# A nanobody against a putative Corynebacterium transcriptional regulator

A tyrosine, set in a helix just past a loop bearing a phenylalanine, was the most distinctive residue of this site. The target was a putative transcriptional regulator from Corynebacterium, possibly a single domain of it, and the binder was a 121-residue nanobody. Every structure and every change in binding described here was computed, and none was measured.

Target sequence: MRNGDQQTTTRTTPTKRPSKPALLSDPQKLIETANLFKALDSSIRLHIIELLAQRDHFVYELVETLGSSQPLISQHLRVLRKASIVDCQRNGRLITYSLCCRDILKVINLAAVTCKKAKPN

Starting nanobody: QVQLVETGGGSVQAGDSLTLSCAASERTLNIISVGWYRQVPGKEREPVAALAVRSGITNYADSVEGRFTISRDNAKNTMYLRMSSLKPEDTAVYYCAALVRISGLLTKTYWGQGTQVTVSS

Here is the predicted structure of the unmutated complex.
């Protein structure tokens, strides 16, 4: 027989209990997570990630698509690589970038809709 | 919808030459990049040659440098891979790819269906 005296619940918890956030209990994970969001704080870098989600790209393809200089694109790629979001492979003079952390797309997609509310007017 | 169609594959002996063609089926495209890739069963598809359309710069994998030439027709509807001094290790399915600007920053990659190249010793 079940009853209202559940094993882990309290008598006054009609509301959802705050979950223990894993990030706040690990200072190193807090820093790493903040650095991840800094890597995403650029419309150009979000575009690079979207392009690499389709397939690996050569650097010049990113340069041409985004209409930016090669030095600027290379700097953005370095930021993404330091964050372990992208990786590069060299095959002779063919330097390709790939998305090595595909879960980043889930973060970006959620961010794109989070805290948006329909406006009736 | 654009389709890329590879032709020119086949079986040859080591030392022979082949030229692969890749034709766009429907219309003139705003092509940023063309490339040839190859895949051996059980391995990942790897880039072989790439052509940056605006600059005309070509790049090759080390394994084919000096033997393969990527080119594009001035009419811009057909791209080629001329393969000389073929080796048994060049045996693979060859794919062409084109990165196309659709509008603004929107791009799309088109892939061919692949053509088999088999090089016997």
């Amino acid at each position: 027989m079940r009853n209202g005296d559940q094993q882990t619940t309290t008598r006054t918890t009609p509301t959802k209990r705050p979950s223990k956030p894993a990030l706040l209990s690990d200072p190193q994970k807090l820093i790493e997570t903040a650095n991840l969001f800094k890597a995403l704080d650029s419309s150009i870098r979000l575009h690079i990630i979207e392009l690499l989600a389709q397939r690996d790209h050569f650097v010049y393809e990113l340069v041409e698509t985004l209409g930016s200089s090669q030095p600027l694109i290379s700097q953005h790629l370095r930021v993404l690589r330091k964050a372990s979001i992208v990786d590069c492979q060299r095959n002779g003079r063919l330097i390709t970038y790939s998305l090595c952390c595909r879960d980043i797309l889930k973060v970006i997609n959620l961010a794109a809709v989070t805290c948006k509310k329909a406006k009736p007017n | 919808q654009v389709q890329l169609v590879e032709t020119g594959g086949g079986s040859v002996q080591a030392g022979d030459s082949l030229t692969l063609s890749c034709a766009a089926s429907e219309r003139t495209l705003n092509i940023i990049s063309v490339g040839w890739y190859r895949q051996v069963p059980g391995k990942e598809r790897e880039p072989v040659a790439a052509l940056a359309v605006r600059s005309g710069i070509t790049n090759y994998a080390d394994s084919v440098e000096g033997r393969f030439t990527i080119s594009r027709d001035n009419a811009k509807n057909t791209m080629y891979l001329r393969m000389s001094s073929l080796k048994p290790e060049d045996t693979a399915v060859y794919y062409c790819a084109a990165l196309v600007r659709i509008s603004g920053l929107l791009t799309k990659t088109y892939w061919g269906q692949g053509t088999q190249v088999t090089v016997s010793s």

Numbering runs sequentially along each chain and follows no antibody scheme. The tyrosine was target Y60, which shared its helix with E61, E64 and T65. Target R55 and F58 lay in the preceding loop, and R93 and L94 formed a further edge of the site. A script chose the changes, all in the binder, and each mutant was built on the best design so far and compared with it.

## Along the target helix

The first mutant combined S33W in CDR1 with L51Y and R54N in CDR2. S33 had hydrogen-bonded to target Y60 and E61, L51 had only grazed target Y60, and R54 had rested against target E64. When it came to these changes, predicted binding got far worse, and they were dropped. The mutant could not be placed reliably on the target. A tryptophan may not have fitted the serine's small polar niche, and R54N removed a positive charge beside a glutamate, but no change was tested separately.

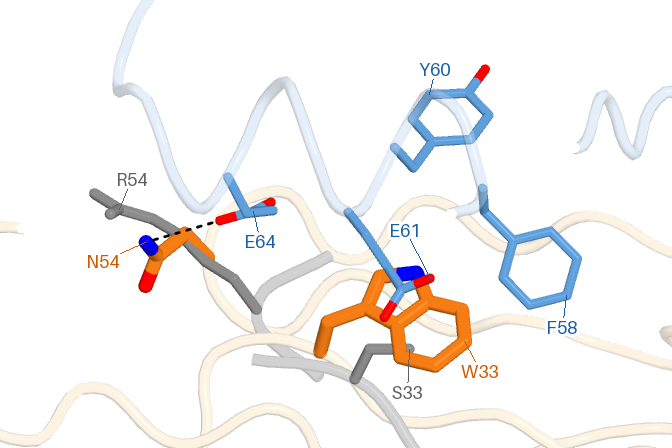
S33W and R54N near target F58, Y60, E61 and E64, with old side chains in gray, new ones in orange and target residues in blue. Dashes in these pictures mark polar contacts in a single prediction; some don't hold up in repeat predictions, and the text doesn't count them.

S55N changed a CDR2 serine that had no lasting contact with the target. Predicted binding, given this change, rose, and the mutant became the best design so far. The asparagine made no lasting contact either, so the contacts did not explain the gain. An effect on the shape of the loop was one possibility.

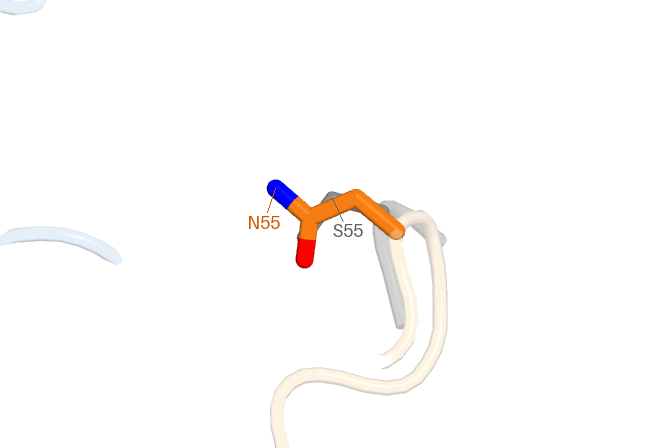
S55N, with no target residue near enough to be drawn.

T107V replaced a CDR3 threonine that lay against target T65. As I read the prediction, it was a non-event for binding, and it was not kept. Valine, which has nearly the shape of threonine, held the same contact. The hydroxyl therefore seemed to contribute little here.

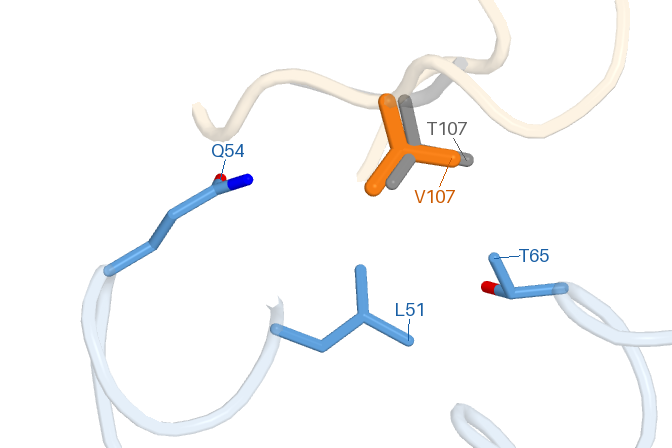
T107V beside target L51, Q54 and T65.

Another mutant joined I32L and V34I in CDR1 with K108P in CDR3. I32 had leaned on target E64, while V34 and K108 had no regular partner on the target. With these three, predicted binding got far worse, and the mutant was discarded. No trustworthy arrangement of the complex emerged. Proline could have distorted CDR3, or the aliphatic swaps could have disturbed the seating of CDR1, and the result did not distinguish between them.

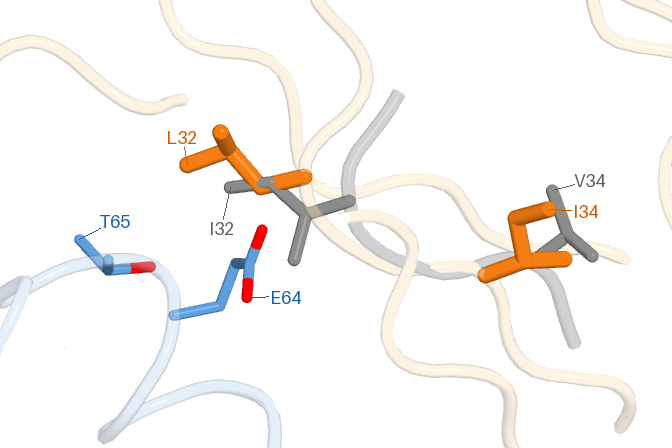
I32L and V34I, shown with target E64 and T65.

A50T and A52V in CDR2 came together with L105T in CDR3. A50 had touched target F58, A52 had touched target Y60, and L105 had lain against target H47 and L66. Modelled binding, given this set, dropped steeply, and none of it was carried forward.

All three positions kept their partners, and V52 also reached target E64. Elsewhere, binder I32 met target T65 and binder I57 met target Y60, while binder S33 lost its close packing with that tyrosine. Two branched side chains in place of alanines may have crowded the aromatic patch, or threonine may have covered L66 less well than leucine. In any case, added contacts did not mean better predicted binding.

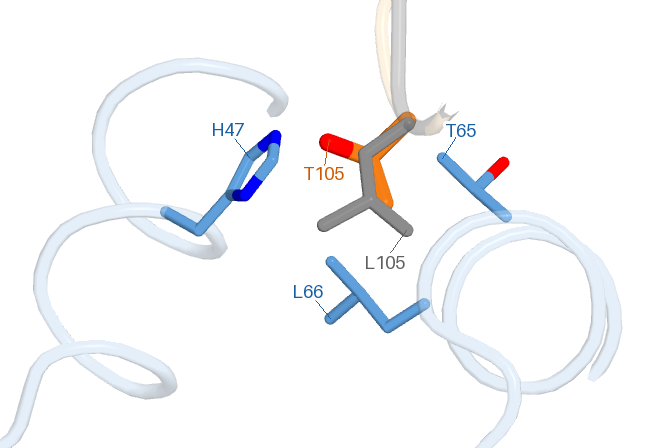
L105T beside target H47, T65 and L66.

## The rim near target R93

I57E put a negative charge at a CDR2 position where isoleucine had no consistent target contact. To my eye, the computed result was a draw, and I57 stayed. The glutamate only brushed target R93. Opposite charges meeting so loosely, probably in solvent, would be expected to add little.

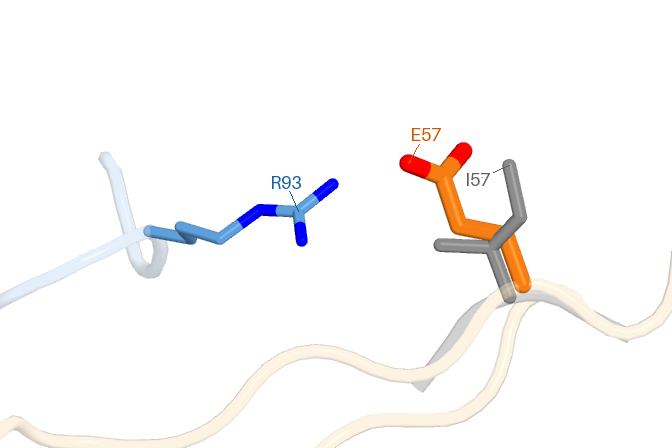
I57E with target R93.

## CDR3 and the outer part of CDR1

L99G removed the CDR3 side chain that sat against target E61. When it came to this single change, predicted binding got far worse, and the leucine was retained. The model no longer settled on a dependable binding position. Leucine probably filled space against the glutamate's carbon chain and helped to hold CDR3 in shape, whereas glycine would leave a gap and a looser backbone.

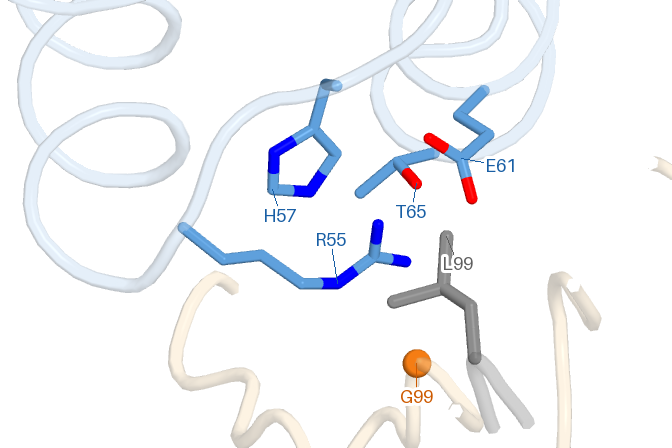
L99G among target R55, H57, E61 and T65.

L99F, L105I and T109S altered CDR3 at three sites. L99 had contacted target E61, L105 had contacted target H47 and L66, and T109 had lain against target R55 and hydrogen-bonded to it. Expected binding, given this trio, fell sharply, and the mutant was set aside. Its placement on the target was too uncertain to read contacts from. Each swap preserved the general chemistry while altering shape, which suggested that this face depended on close fit, though no one change could be blamed.

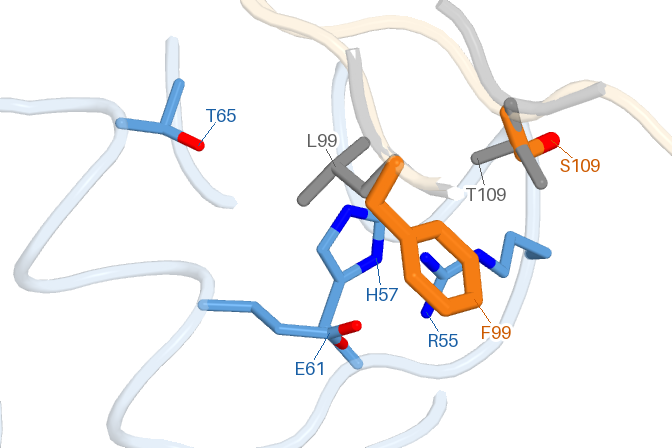
L99F and T109S, with the mutant laid onto the earlier design's pose, near target R55, H57, E61 and T65.

L105Y put an aromatic ring in place of the leucine that met target H47 and L66. The way I saw it, this made no real difference to predicted binding, and it was not adopted. Tyrosine touched the same residues. The position apparently had room for a larger side chain but offered no reward for this one.

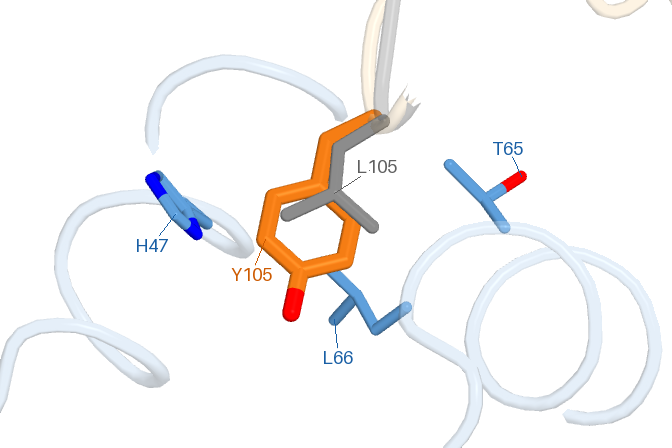
L105Y beside target H47, T65 and L66.

T28N changed a CDR1 threonine that did not regularly touch the target. With this change, computed binding stayed about where it was, and T28 remained. The asparagine also stayed clear of the target, as seemed reasonable for a swap of small polar residues outside the interface.

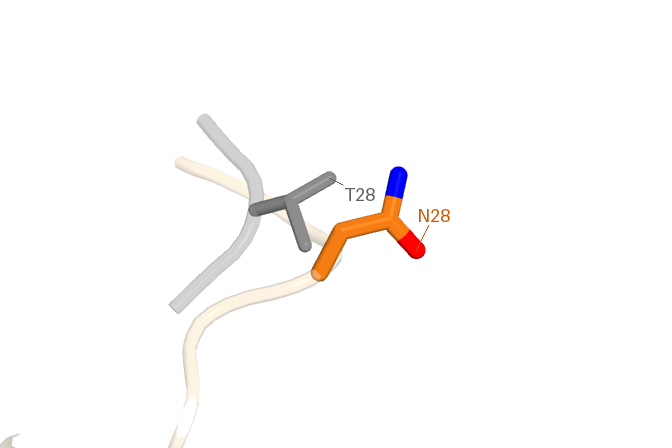
T28N, with no target residue within drawing range.

## Across the site, from target R55 to R93

A52N replaced the CDR2 alanine that rested on target Y60. Predicted binding, given the asparagine, rose, and this mutant became the best design so far, now carrying both S55N and A52N.

N52 kept the contact with the tyrosine, extended to target E64 and hydrogen-bonded to it. The backbone of binder L51 also gained a hydrogen bond to target Y60. Valine at position 52 had reached E64 too, but could offer its carboxylate no donor. The amide was thus a likely source of the gain, although the valine had been tried only alongside other changes.

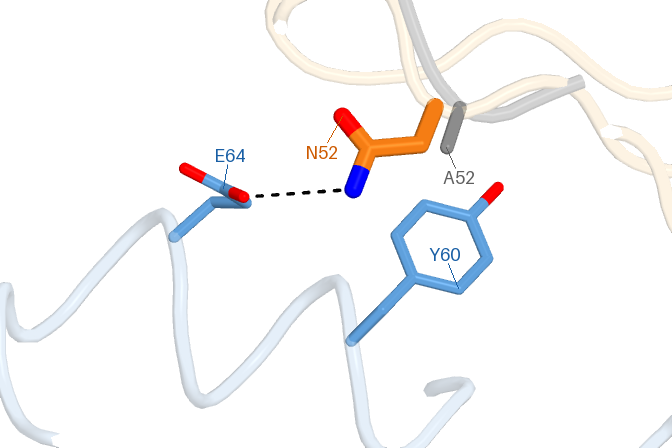
A52N between target Y60 and E64.

T109R replaced the CDR3 threonine that touched and hydrogen-bonded to target R55. As I read it, this was a large loss for predicted binding, and it was rejected. The nanobody took up a different position, in which R109 formed a salt bridge with target E64. A long, positive side chain probably could not sit against R55 as threonine had, and the new salt bridge did not make up for the rearrangement.

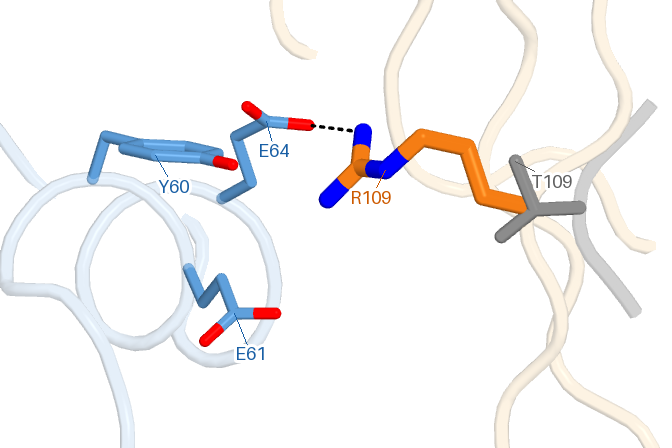
T109R, with the old binder laid onto the new pose, near target Y60, E61 and E64.

I32M, N59P and T109V placed a change in each CDR. I32 had touched target E64, N59 had lain along target R93 and L94, and T109 had been hydrogen-bonded to target R55. When it came to this combination, modelled binding got worse, and it was not kept.

M32 touched both target E64 and T65, and P59 kept the asparagine's partners. V109 still met R55 but had no hydroxyl to bond with it. In the framework, binder Y60 gained a backbone-to-backbone hydrogen bond with target R93, while binder D62 lost its bond to the backbone of target G92. The missing hydroxyl was a plausible cost, as was the constraint of a proline, but neither was isolated.

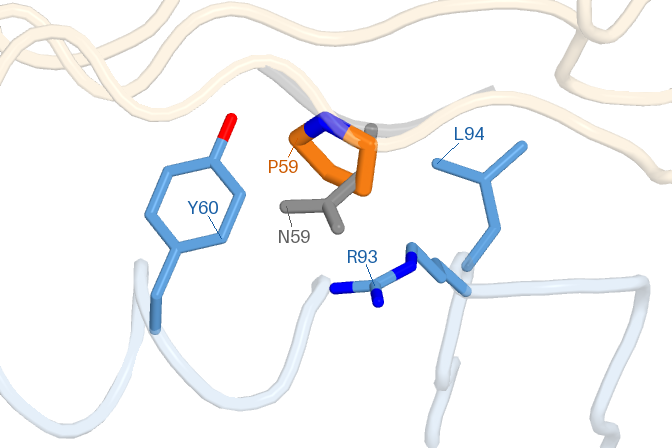
N59P beside target Y60, R93 and L94.

A50W, L99R and T109Y enlarged three interface side chains. A50 had sat against target F58 and Y60, L99 against target E61, and T109 against target R55. Predicted binding, given all three, dropped a long way, and the mutant was abandoned. No credible docked structure was obtained. Crowding was a likely cause, and any attraction between R99 and target E61 was evidently not enough to rescue the combination.

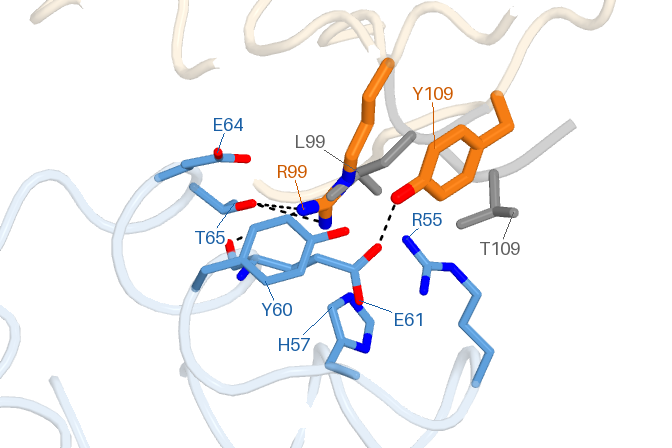
L99R and T109Y among target R55, H57, Y60, E61, E64 and T65.

V53T and N59Y in CDR2 were combined with T107V in CDR3. V53 had no persistent target contact, N59 had touched target R93 and L94, and T107 had touched target T65. The way I saw it, the set was a gain for predicted binding, and all three changes were kept.

Y59 held the contacts with R93 and L94 and added one with target Y60. T53 stayed off the target, V107 still met T65, and the backbone bond from binder L51 to target Y60 was lost. A ring spanning the helix and the R93 edge was the most appealing explanation, since T107V alone had been neutral in an earlier design. N59Y was never tried alone, however, and V53T may have contributed.

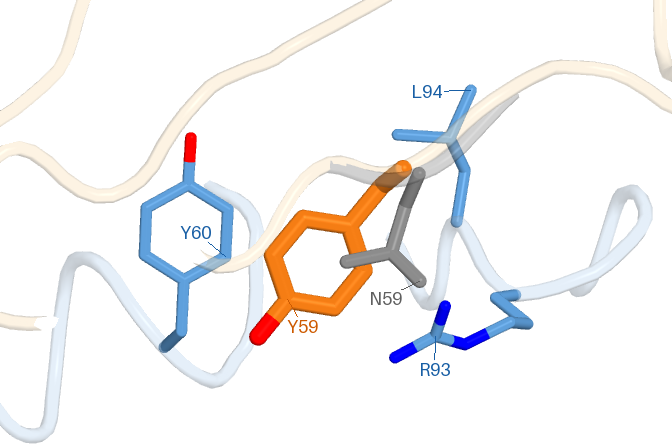
N59Y among target Y60, R93 and L94.

## The assembled interface

The best design overall carried A52N, V53T, S55N, N59Y and T107V. Its predicted binding was far better than that of the starting nanobody, and its interface was modelled with confidence.

Final nanobody: QVQLVETGGGSVQAGDSLTLSCAASERTLNIISVGWYRQVPGKEREPVAALNTRNGITYYADSVEGRFTISRDNAKNTMYLRMSSLKPEDTAVYYCAALVRISGLLVKTYWGQGTQVTVSS

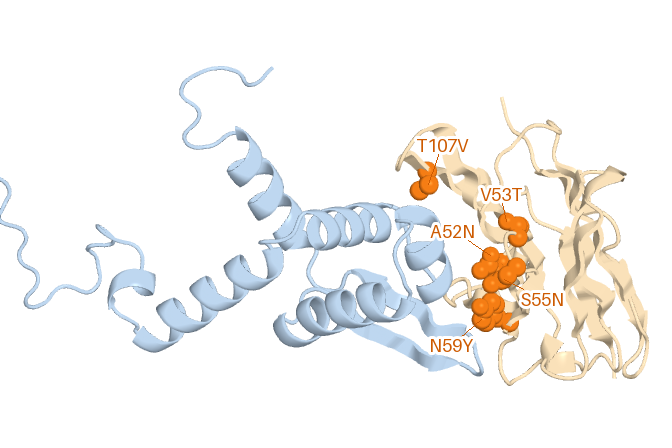
The whole final complex, with the target in pale blue, the binder in pale orange and the side chains that differ from the start as orange spheres.

## What this target wants

The predictions favored a close fit around target F58 and Y60. Binder Y37, P47 and A50 covered the phenylalanine, while S33, A50, N52 and Y59 surrounded the tyrosine. They favored a small hydrogen-bond donor at binder position 52, aimed at target E64, and were consistent with an aromatic ring at 59 reaching across to R93 and L94. Small residues looked safest at 33 and 50, although larger ones were tried only in combinations. Asparagine was preferred at 55 for reasons the contacts did not reveal.

In CDR3, the predictions favored keeping leucine at 99 against target E61 and threonine at 109 against target R55. Position 105 accepted leucine or tyrosine, and 107 accepted threonine or valine. The final model also relied on a salt bridge from binder R54 to target E64, hydrogen bonds from binder R101 to the backbone of target E64 and T65, and bonds from binder T58 and D62 to target N91 through R93. Their individual worth was not tested.

The predictions argued most directly against stripping the side chain from binder position 99 and against placing arginine at 109, opposite target R55. They also discouraged enlarging several closely fitted side chains at once, and gave no reward for a charge that only brushed the rim.